The starting design is an 85-residue helical minibinder directed at a Bacillota target, the putative host cell surface-exposed lipoprotein Ltp-like HTH region domain-containing protein.

Target sequence, possibly a single domain: MIKGQQYAERMYMSERGVYDQLVSEYGENFPEEAAQYAIENIKADYNKNALEKAKTYQSRMSMSRDSIWEQLVSEHGENFTEEQANFALENLPN

Starting binder: GFSKETKEEILRLAKKLRKLAKWGKPEGPKIFFFIANKIAWDIIMEYKENNEVVDLILALSIRARANYDEESAEAFVEVALELIN

Folding the sequences together gives this model.
Amino acid sequence: MIKGQQYAERMYMSERGVYDQLVSEYGENFPEEAAQYAIENIKADYNKNALEKAKTYQSRMSMSRDSIWEQLVSEHGENFTEEQANFALENLPN
Amino acid sequence: GFSKETKEEILRLAKKLRKLAKWGKPEGPKIFFFIANKIAWDIIMEYKENNEVVDLILALSIRARANYDEESAEAFVEVALELIN
Repeated sequence: MIKGQQYAERMYMSERGVYDQLVSEYGENFPEEAAQYAIENIKADYNKNALEKAKTYQSRMSMSRDSIWEQLVSEHGENFTEEQANFALENLPN
Repeated sequence: GFSKETKEEILRLAKKLRKLAKWGKPEGPKIFFFIANKIAWDIIMEYKENNEVVDLILALSIRARANYDEESAEAFVEVALELIN
């Protein structure tokens, strides 16, 4: 719970991204059941997280809006839902 | 500040990141991502009242993952190691 909450809240990660970070042997190496419990108890605004990541990709990486969307939803990228990525782009400054 | 144990762990993880960036293995970017996030977590927990530091380390982590090259990885590692002394 403590590490999962901080990954979501302070590192602007997606819900699936936090889960993967918690279970990976190269991450926190938690049992799947513990990671699932942590995810269920995280209080985070994943729409806001997607927006913050989009801002970073735009300002720090100079990525186009289409490339940002793909990076946000990719399971090899940020792994946000399409709805969360759409929210991010609707609120991303031009 | 950081405990001796945390500094040693971050140093060990940073060495792994440098090696991953040199080898260019197909699974390297995903492994790099998880390890870089562990380092960033420790730094963010220590500097959490300093948004500039937090934003910097997160941006460097993202750049290193996106580019996945020695230059971007070294930039992340150098800043991380400076922040822990």

All structures and binding effects described here are computed predictions, not experimental observations.

The binder meets the target mainly through its second and third helices. In helix 2, I31, F34 and K38 lie along the target's loop around Y26, while N37, W41 and I44 gather around target M11. Helix 3 places I62 against target T56 and Y57, and its R65 forms a salt bridge with target E78. Each step makes a substitution in the incumbent, the best binder so far, and is judged against it.

## Step 1: I35→L

I35, in binder helix 2, only grazes target Y26. The predicted call for I35→L is no real difference. Leucine settles more fully against the ring, but rearranging a hydrophobic side chain of the same size apparently gains little. The starting design remains the incumbent.

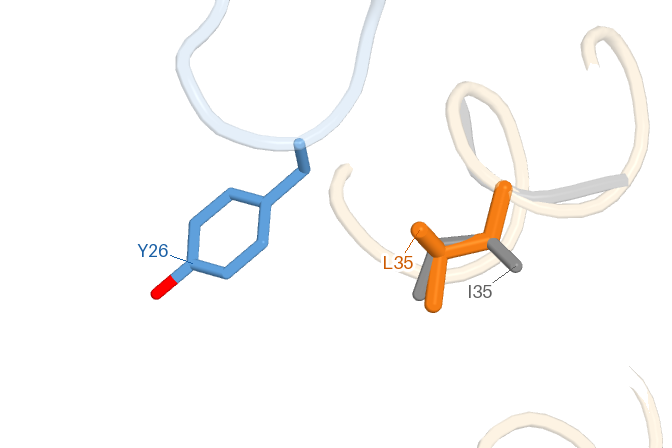
I35→L beside target Y26, with the old side chain in gray, the new one in orange and the target residue in blue. Dashes in these pictures mark polar contacts in a single prediction; a bond that most other predictions lack is treated as absent in the text.

## Step 2: I44→Y

I44, late in binder helix 2, rests on target R10 and M11. If I44→Y is made, predicted binding is far poorer. The variant has no reliable pose, so its contacts are unknown. A large ring may not fit where a compact aliphatic group sat, and isoleucine stays.

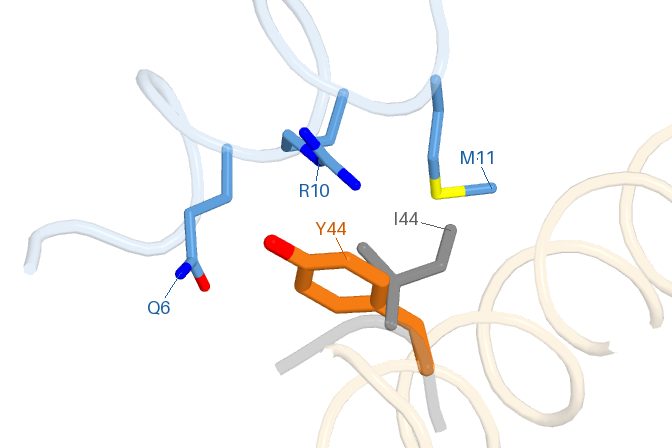
I44→Y with target Q6, R10 and M11.

## Step 3: I31→W

I31, early in binder helix 2, leans on target Y26. With I31→W, the binder is expected to bind less tightly. It cannot be placed on the target with confidence, so crowding of the loop by the bulky indole is only a possible explanation. The substitution is dropped.

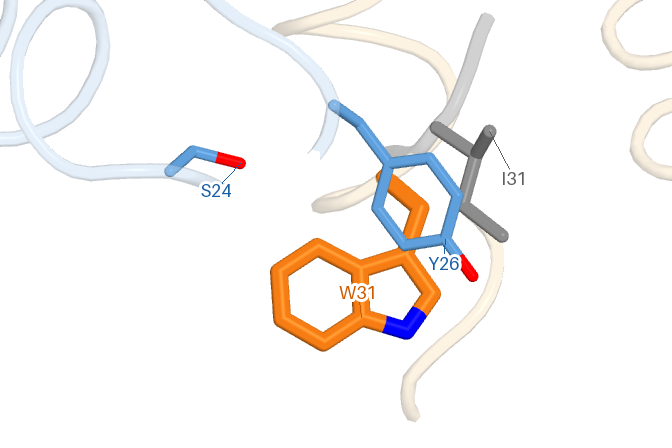
I31→W with target S24 and Y26.

## Step 4: F34→H

F34, in binder helix 2, contacts target D20, Q21, S24 and Y26, and its backbone hydrogen-bonds to Q21. For F34→H, the predicted call is worse.

Histidine keeps the backbone bond and adds a hydrogen bond to target S24, but leaves Y26. Elsewhere, binder K16 and F33 gain contacts, binder K38 loses its hydrogen bond to target G27, and binder I44 parts from target R10 and M11. The penalty may reflect this wider rearrangement more than the local exchange. Phenylalanine stays.

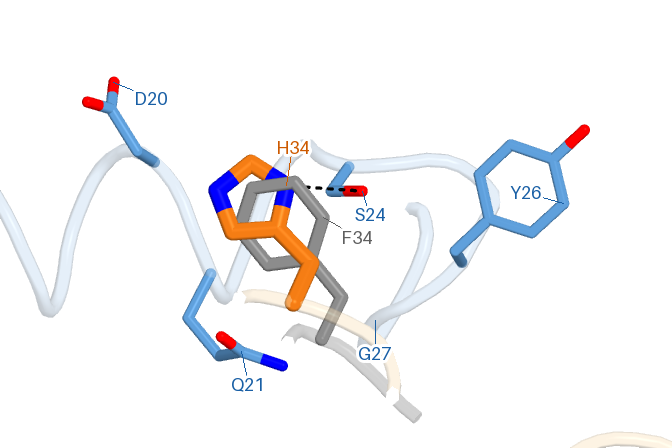
F34→H with target D20, Q21, S24 and Y26.

## Step 5: K38→Y

K38, in binder helix 2, touches target G27 and hydrogen-bonds to its backbone. If K38→Y is made, binding is predicted to be poorer. No dependable pose shows why, although a rigid ring may be unable to follow lysine's flexible path to the loop. Lysine is retained.

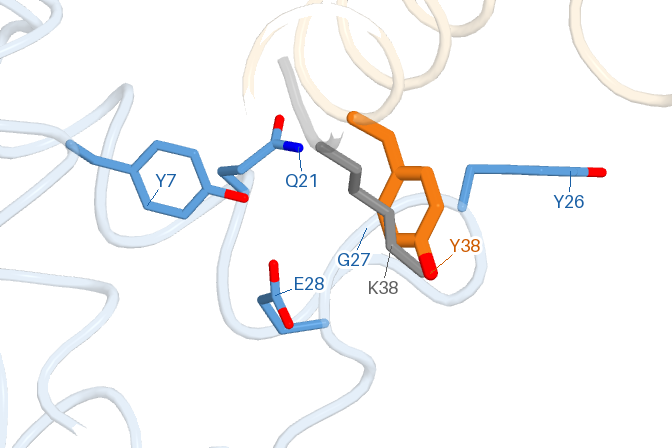
K38→Y with target Y7, Q21, Y26, G27 and E28.

## Step 6: I62→M

I62, in binder helix 3, sits against target T56 and Y57. With I62→M, the binder is expected to bind far more tightly.

Methionine keeps those neighbors and also reaches target K53 and M61. Its longer, unbranched chain probably follows this helical surface better than β-branched isoleucine can. Elsewhere, binder K48 comes against target R10 despite their like charges. This variant becomes the incumbent.

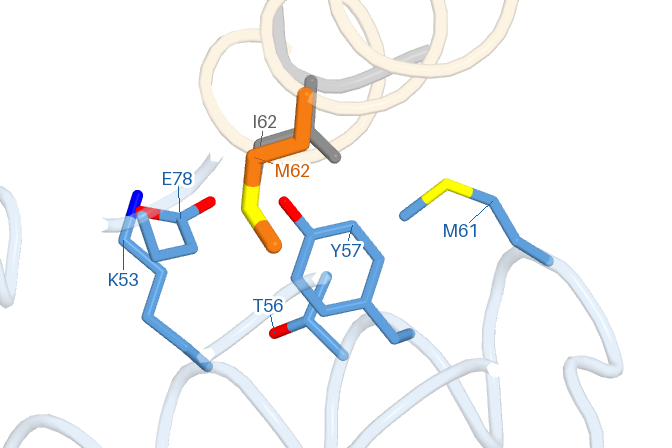
I62→M with target K53, T56, Y57 and M61.

## Step 7: W41→F

W41, in binder helix 2, covers target K3, Q6, Y7 and M11. The predicted call for W41→F is better.

Phenylalanine touches the same residues, which suggests that a smaller hydrophobic group fits the patch more comfortably. Binder K38 also shifts from target G27 into a salt bridge with target E28, near the positive charge of target K3, and binder M45 loses contact with target R10. F41 is carried forward with M62.

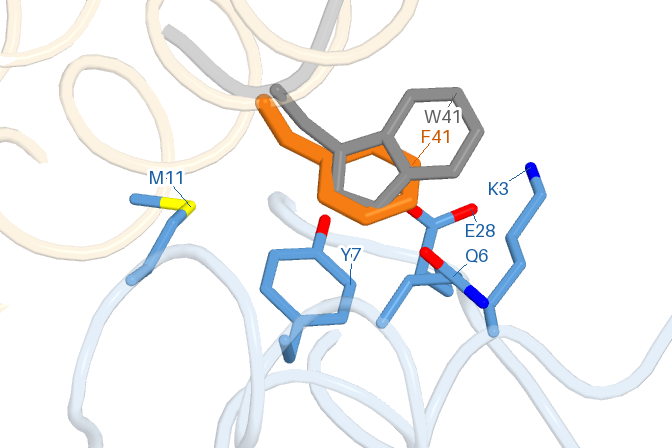
W41→F with target K3, Q6, Y7, M11 and E28.

## Step 8: V54→Y

V54, in binder helix 3, makes only glancing contact with target R10. If V54→Y is made, modelled binding is poorer. Tyrosine lies against R10 and hydrogen-bonds to its backbone, but binder I44 loses its hold on target R10 and M11. The ring seems to displace packing worth more than it adds, so valine stays.

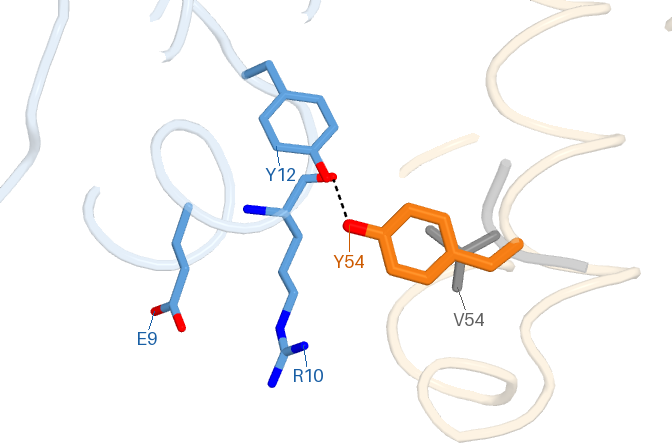
V54→Y with target E9, R10 and Y12.

## Step 9: A59→L

A59, in binder helix 3, touches target R60. With A59→L, the binder is expected to bind about as tightly. Leucine extends to target M61, while binder M62 loses contact with that same residue. One contact may simply replace another, and the incumbent stands.

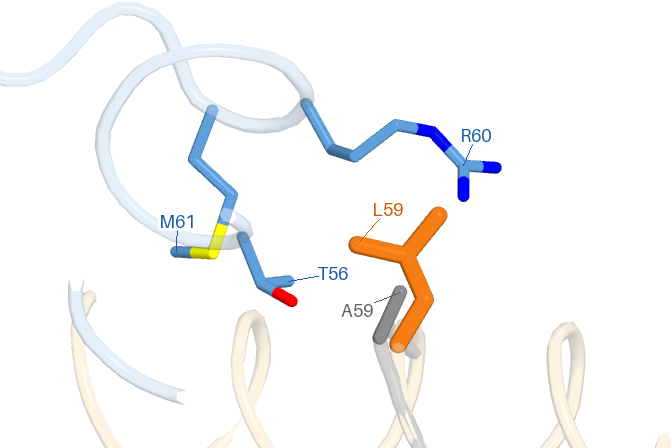
A59→L with target T56, R60 and M61.

## Step 10: F41→M

Binder F41 lies over target K3, Q6, Y7 and M11. For F41→M, the predicted call is no real difference.

Methionine keeps all of these except K3, and binder K38 gives up its salt bridge with target E28 to return to target G27. A flexible hydrophobic chain apparently serves as well as the ring, and that salt bridge looks dispensable. F41 remains.

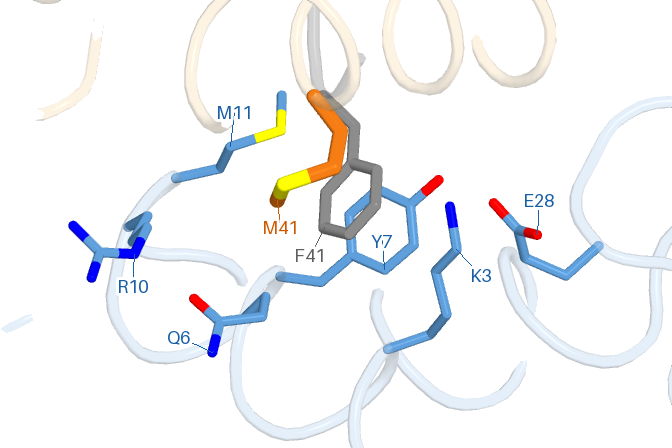
F41→M with target K3, Q6, Y7, M11 and E28.

## Step 11: F34→Y

Binder F34 nestles among target D20, Q21, S24 and Y26. If F34→Y is made, predicted binding is comparable. Tyrosine preserves these contacts and the backbone bond to Q21, and its hydroxyl appears to add little. Binder K30 gains contact with target H76, while binder R63 loses its hydrogen bond to the backbone of target R60. The substitution is not kept.

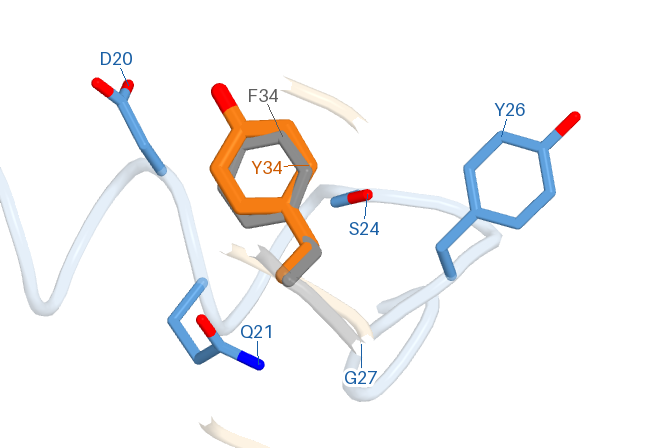
F34→Y with target D20, Q21, S24 and Y26.

## Step 12: I44→V

Binder I44 presses against target R10 and M11. With I44→V, the binder is expected to bind about as tightly. Valine holds both neighbors, and binder A40 now touches M11 too. Set beside the tyrosine result, this suggests a site suited to compact aliphatic groups. The incumbent is unchanged.

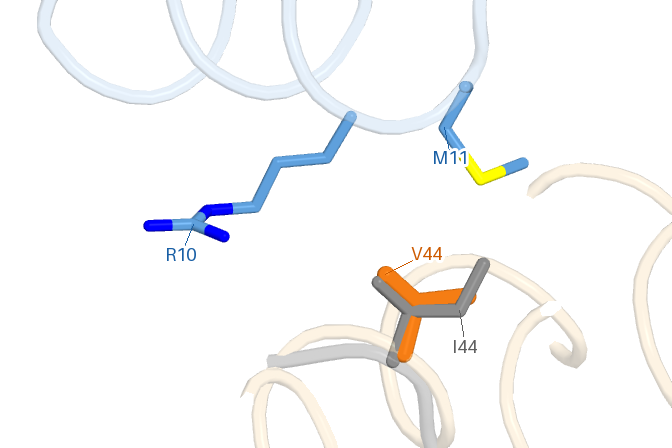
I44→V with target R10 and M11.

## Step 13: F33→S

F33, in binder helix 2, brushes target Q21, H76 and G77. The predicted call for F33→S is better.

Serine itself only skims Q21 and H76, but binder R65 gains a hydrogen bond to the backbone of target G77. The benefit may therefore be indirect: removing a large, poorly engaged ring could let the arginine and this loop meet. S33 joins the incumbent.

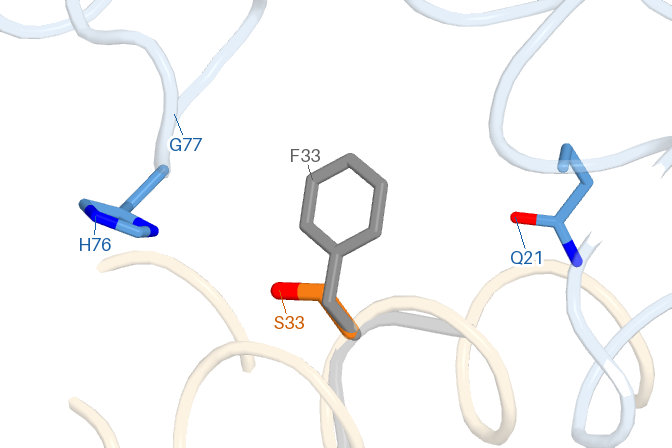
F33→S with target Q21, H76 and G77.

## Step 14: P29→R

P29, near the start of binder helix 2, has no persistent contact with the target. If P29→R is made, binding is predicted to be better. Arginine reaches target H76 and lies against it. Its length plausibly extends the edge of the interface, although removing proline's backbone constraint could also matter. R29 is carried forward.

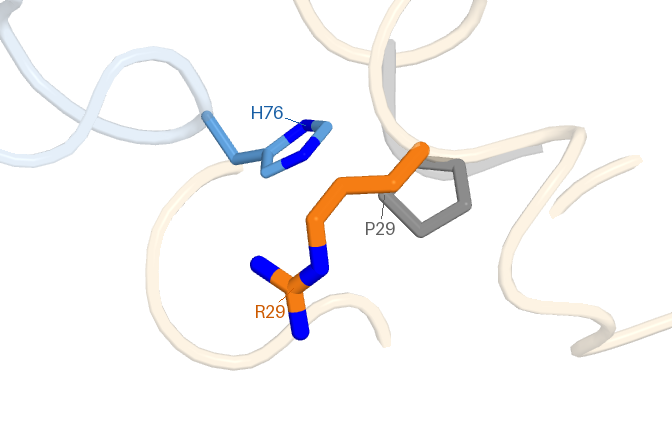
P29→R with target H76.

## Step 15: F34→H

In the present incumbent, F34 still contacts target D20, Q21, S24 and Y26. With F34→H, this binder is expected to bind about as tightly.

Histidine keeps the backbone bond to Q21 and hydrogen-bonds to S24, but its packing narrows to S24. Binder R63 regains its bond to target R60, and binder K30 leaves target H76. Unlike in step 4, binder I44 keeps its contacts, which may explain why the same substitution is tolerated in this background. F34 stays.

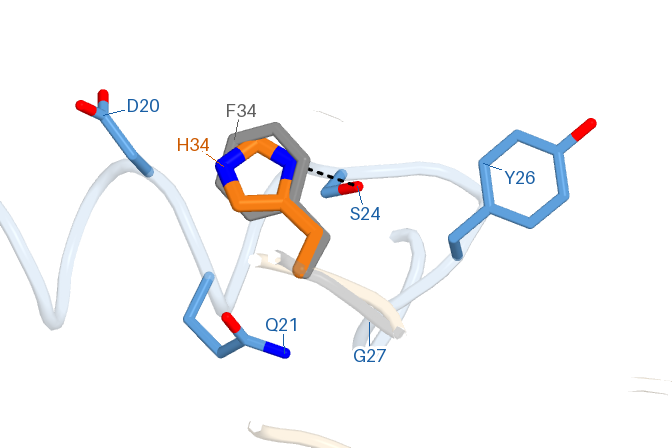
F34→H with target D20, Q21, S24, Y26 and G27.

## Step 16: F34→Q

Glutamine offers a polar chain in place of binder F34's ring among target D20, Q21, S24 and Y26. For F34→Q, the predicted call is no real difference.

Like histidine, it keeps the backbone bond to Q21 and both touches and hydrogen-bonds to S24, perhaps compensating for the lost ring contacts. Binder K30 and M62 lose touch with target H76 and M61, respectively. The incumbent stands.

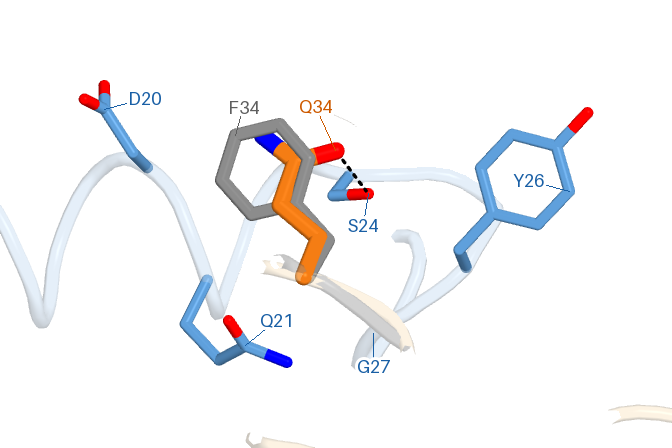
F34→Q with target D20, Q21, S24 and Y26.

## Step 17: R63→K

R63, in binder helix 3, rests on target M61. If R63→K is made, computed binding is comparable. Lysine keeps the contact, which probably depends on the hydrocarbon stem that both side chains offer. Arginine is retained.

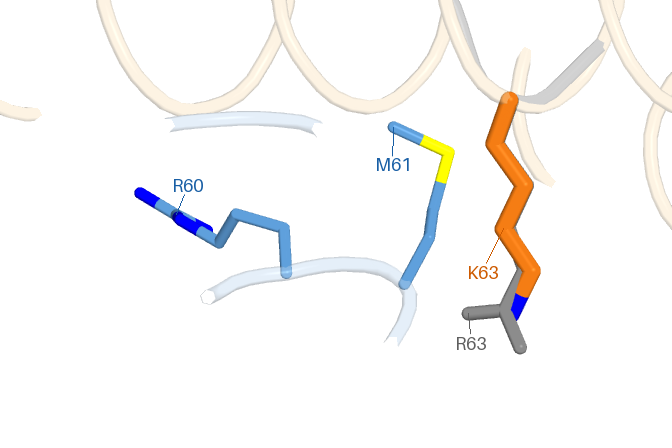
R63→K with target R60 and M61.

## What the target asks of a binder

The best design overall carries P29→R/F33→S/W41→F/I62→M. It has a confidently modelled interface and is predicted to bind far better than the starting design.

Final binder: GFSKETKEEILRLAKKLRKLAKWGKPEGRKIFSFIANKIAFDIIMEYKENNEVVDLILALSMRARANYDEESAEAFVEVALELIN

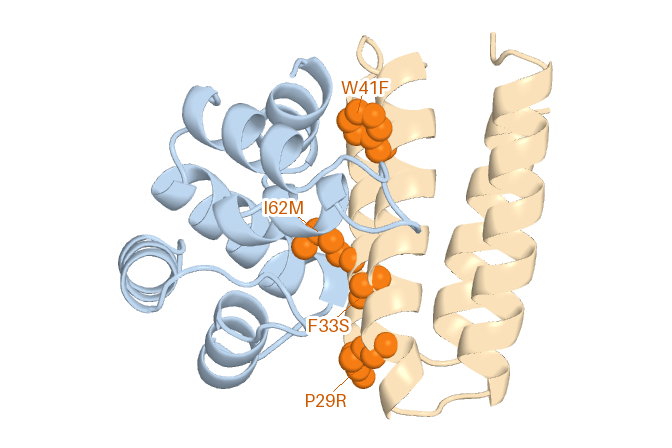
The whole final complex, with the target in pale blue, the binder in pale orange and the side chains that differ from the start as orange spheres.

The predictions favor hydrophobic side chains matched in size and shape to the target's helical surfaces. Binder position 62 gains most from methionine, which is long and flexible enough to span target K53, T56, Y57 and M61. Around target Y7, R10 and M11, binder position 41 does better with phenylalanine or methionine than with tryptophan, and position 44 suits compact isoleucine or valine.

Along the target's Y26 loop, binder position 34 accepts phenylalanine or tyrosine and, in the final background, histidine or glutamine, always with its backbone bonded to target Q21. Beside the target's H76 loop, the predictions favor a small serine at binder position 33 and a long arginine at 29. Binder N37 and R65 supply polar links to target Q21 and E78, respectively, though neither is varied here.

The predictions argue against tryptophan at binder position 31 and tyrosine at 38, 54 and especially 44. Additional contact alone, as with leucine at 35 or 59, brings no clear predicted gain. New contacts appear most useful when the neighboring packing survives.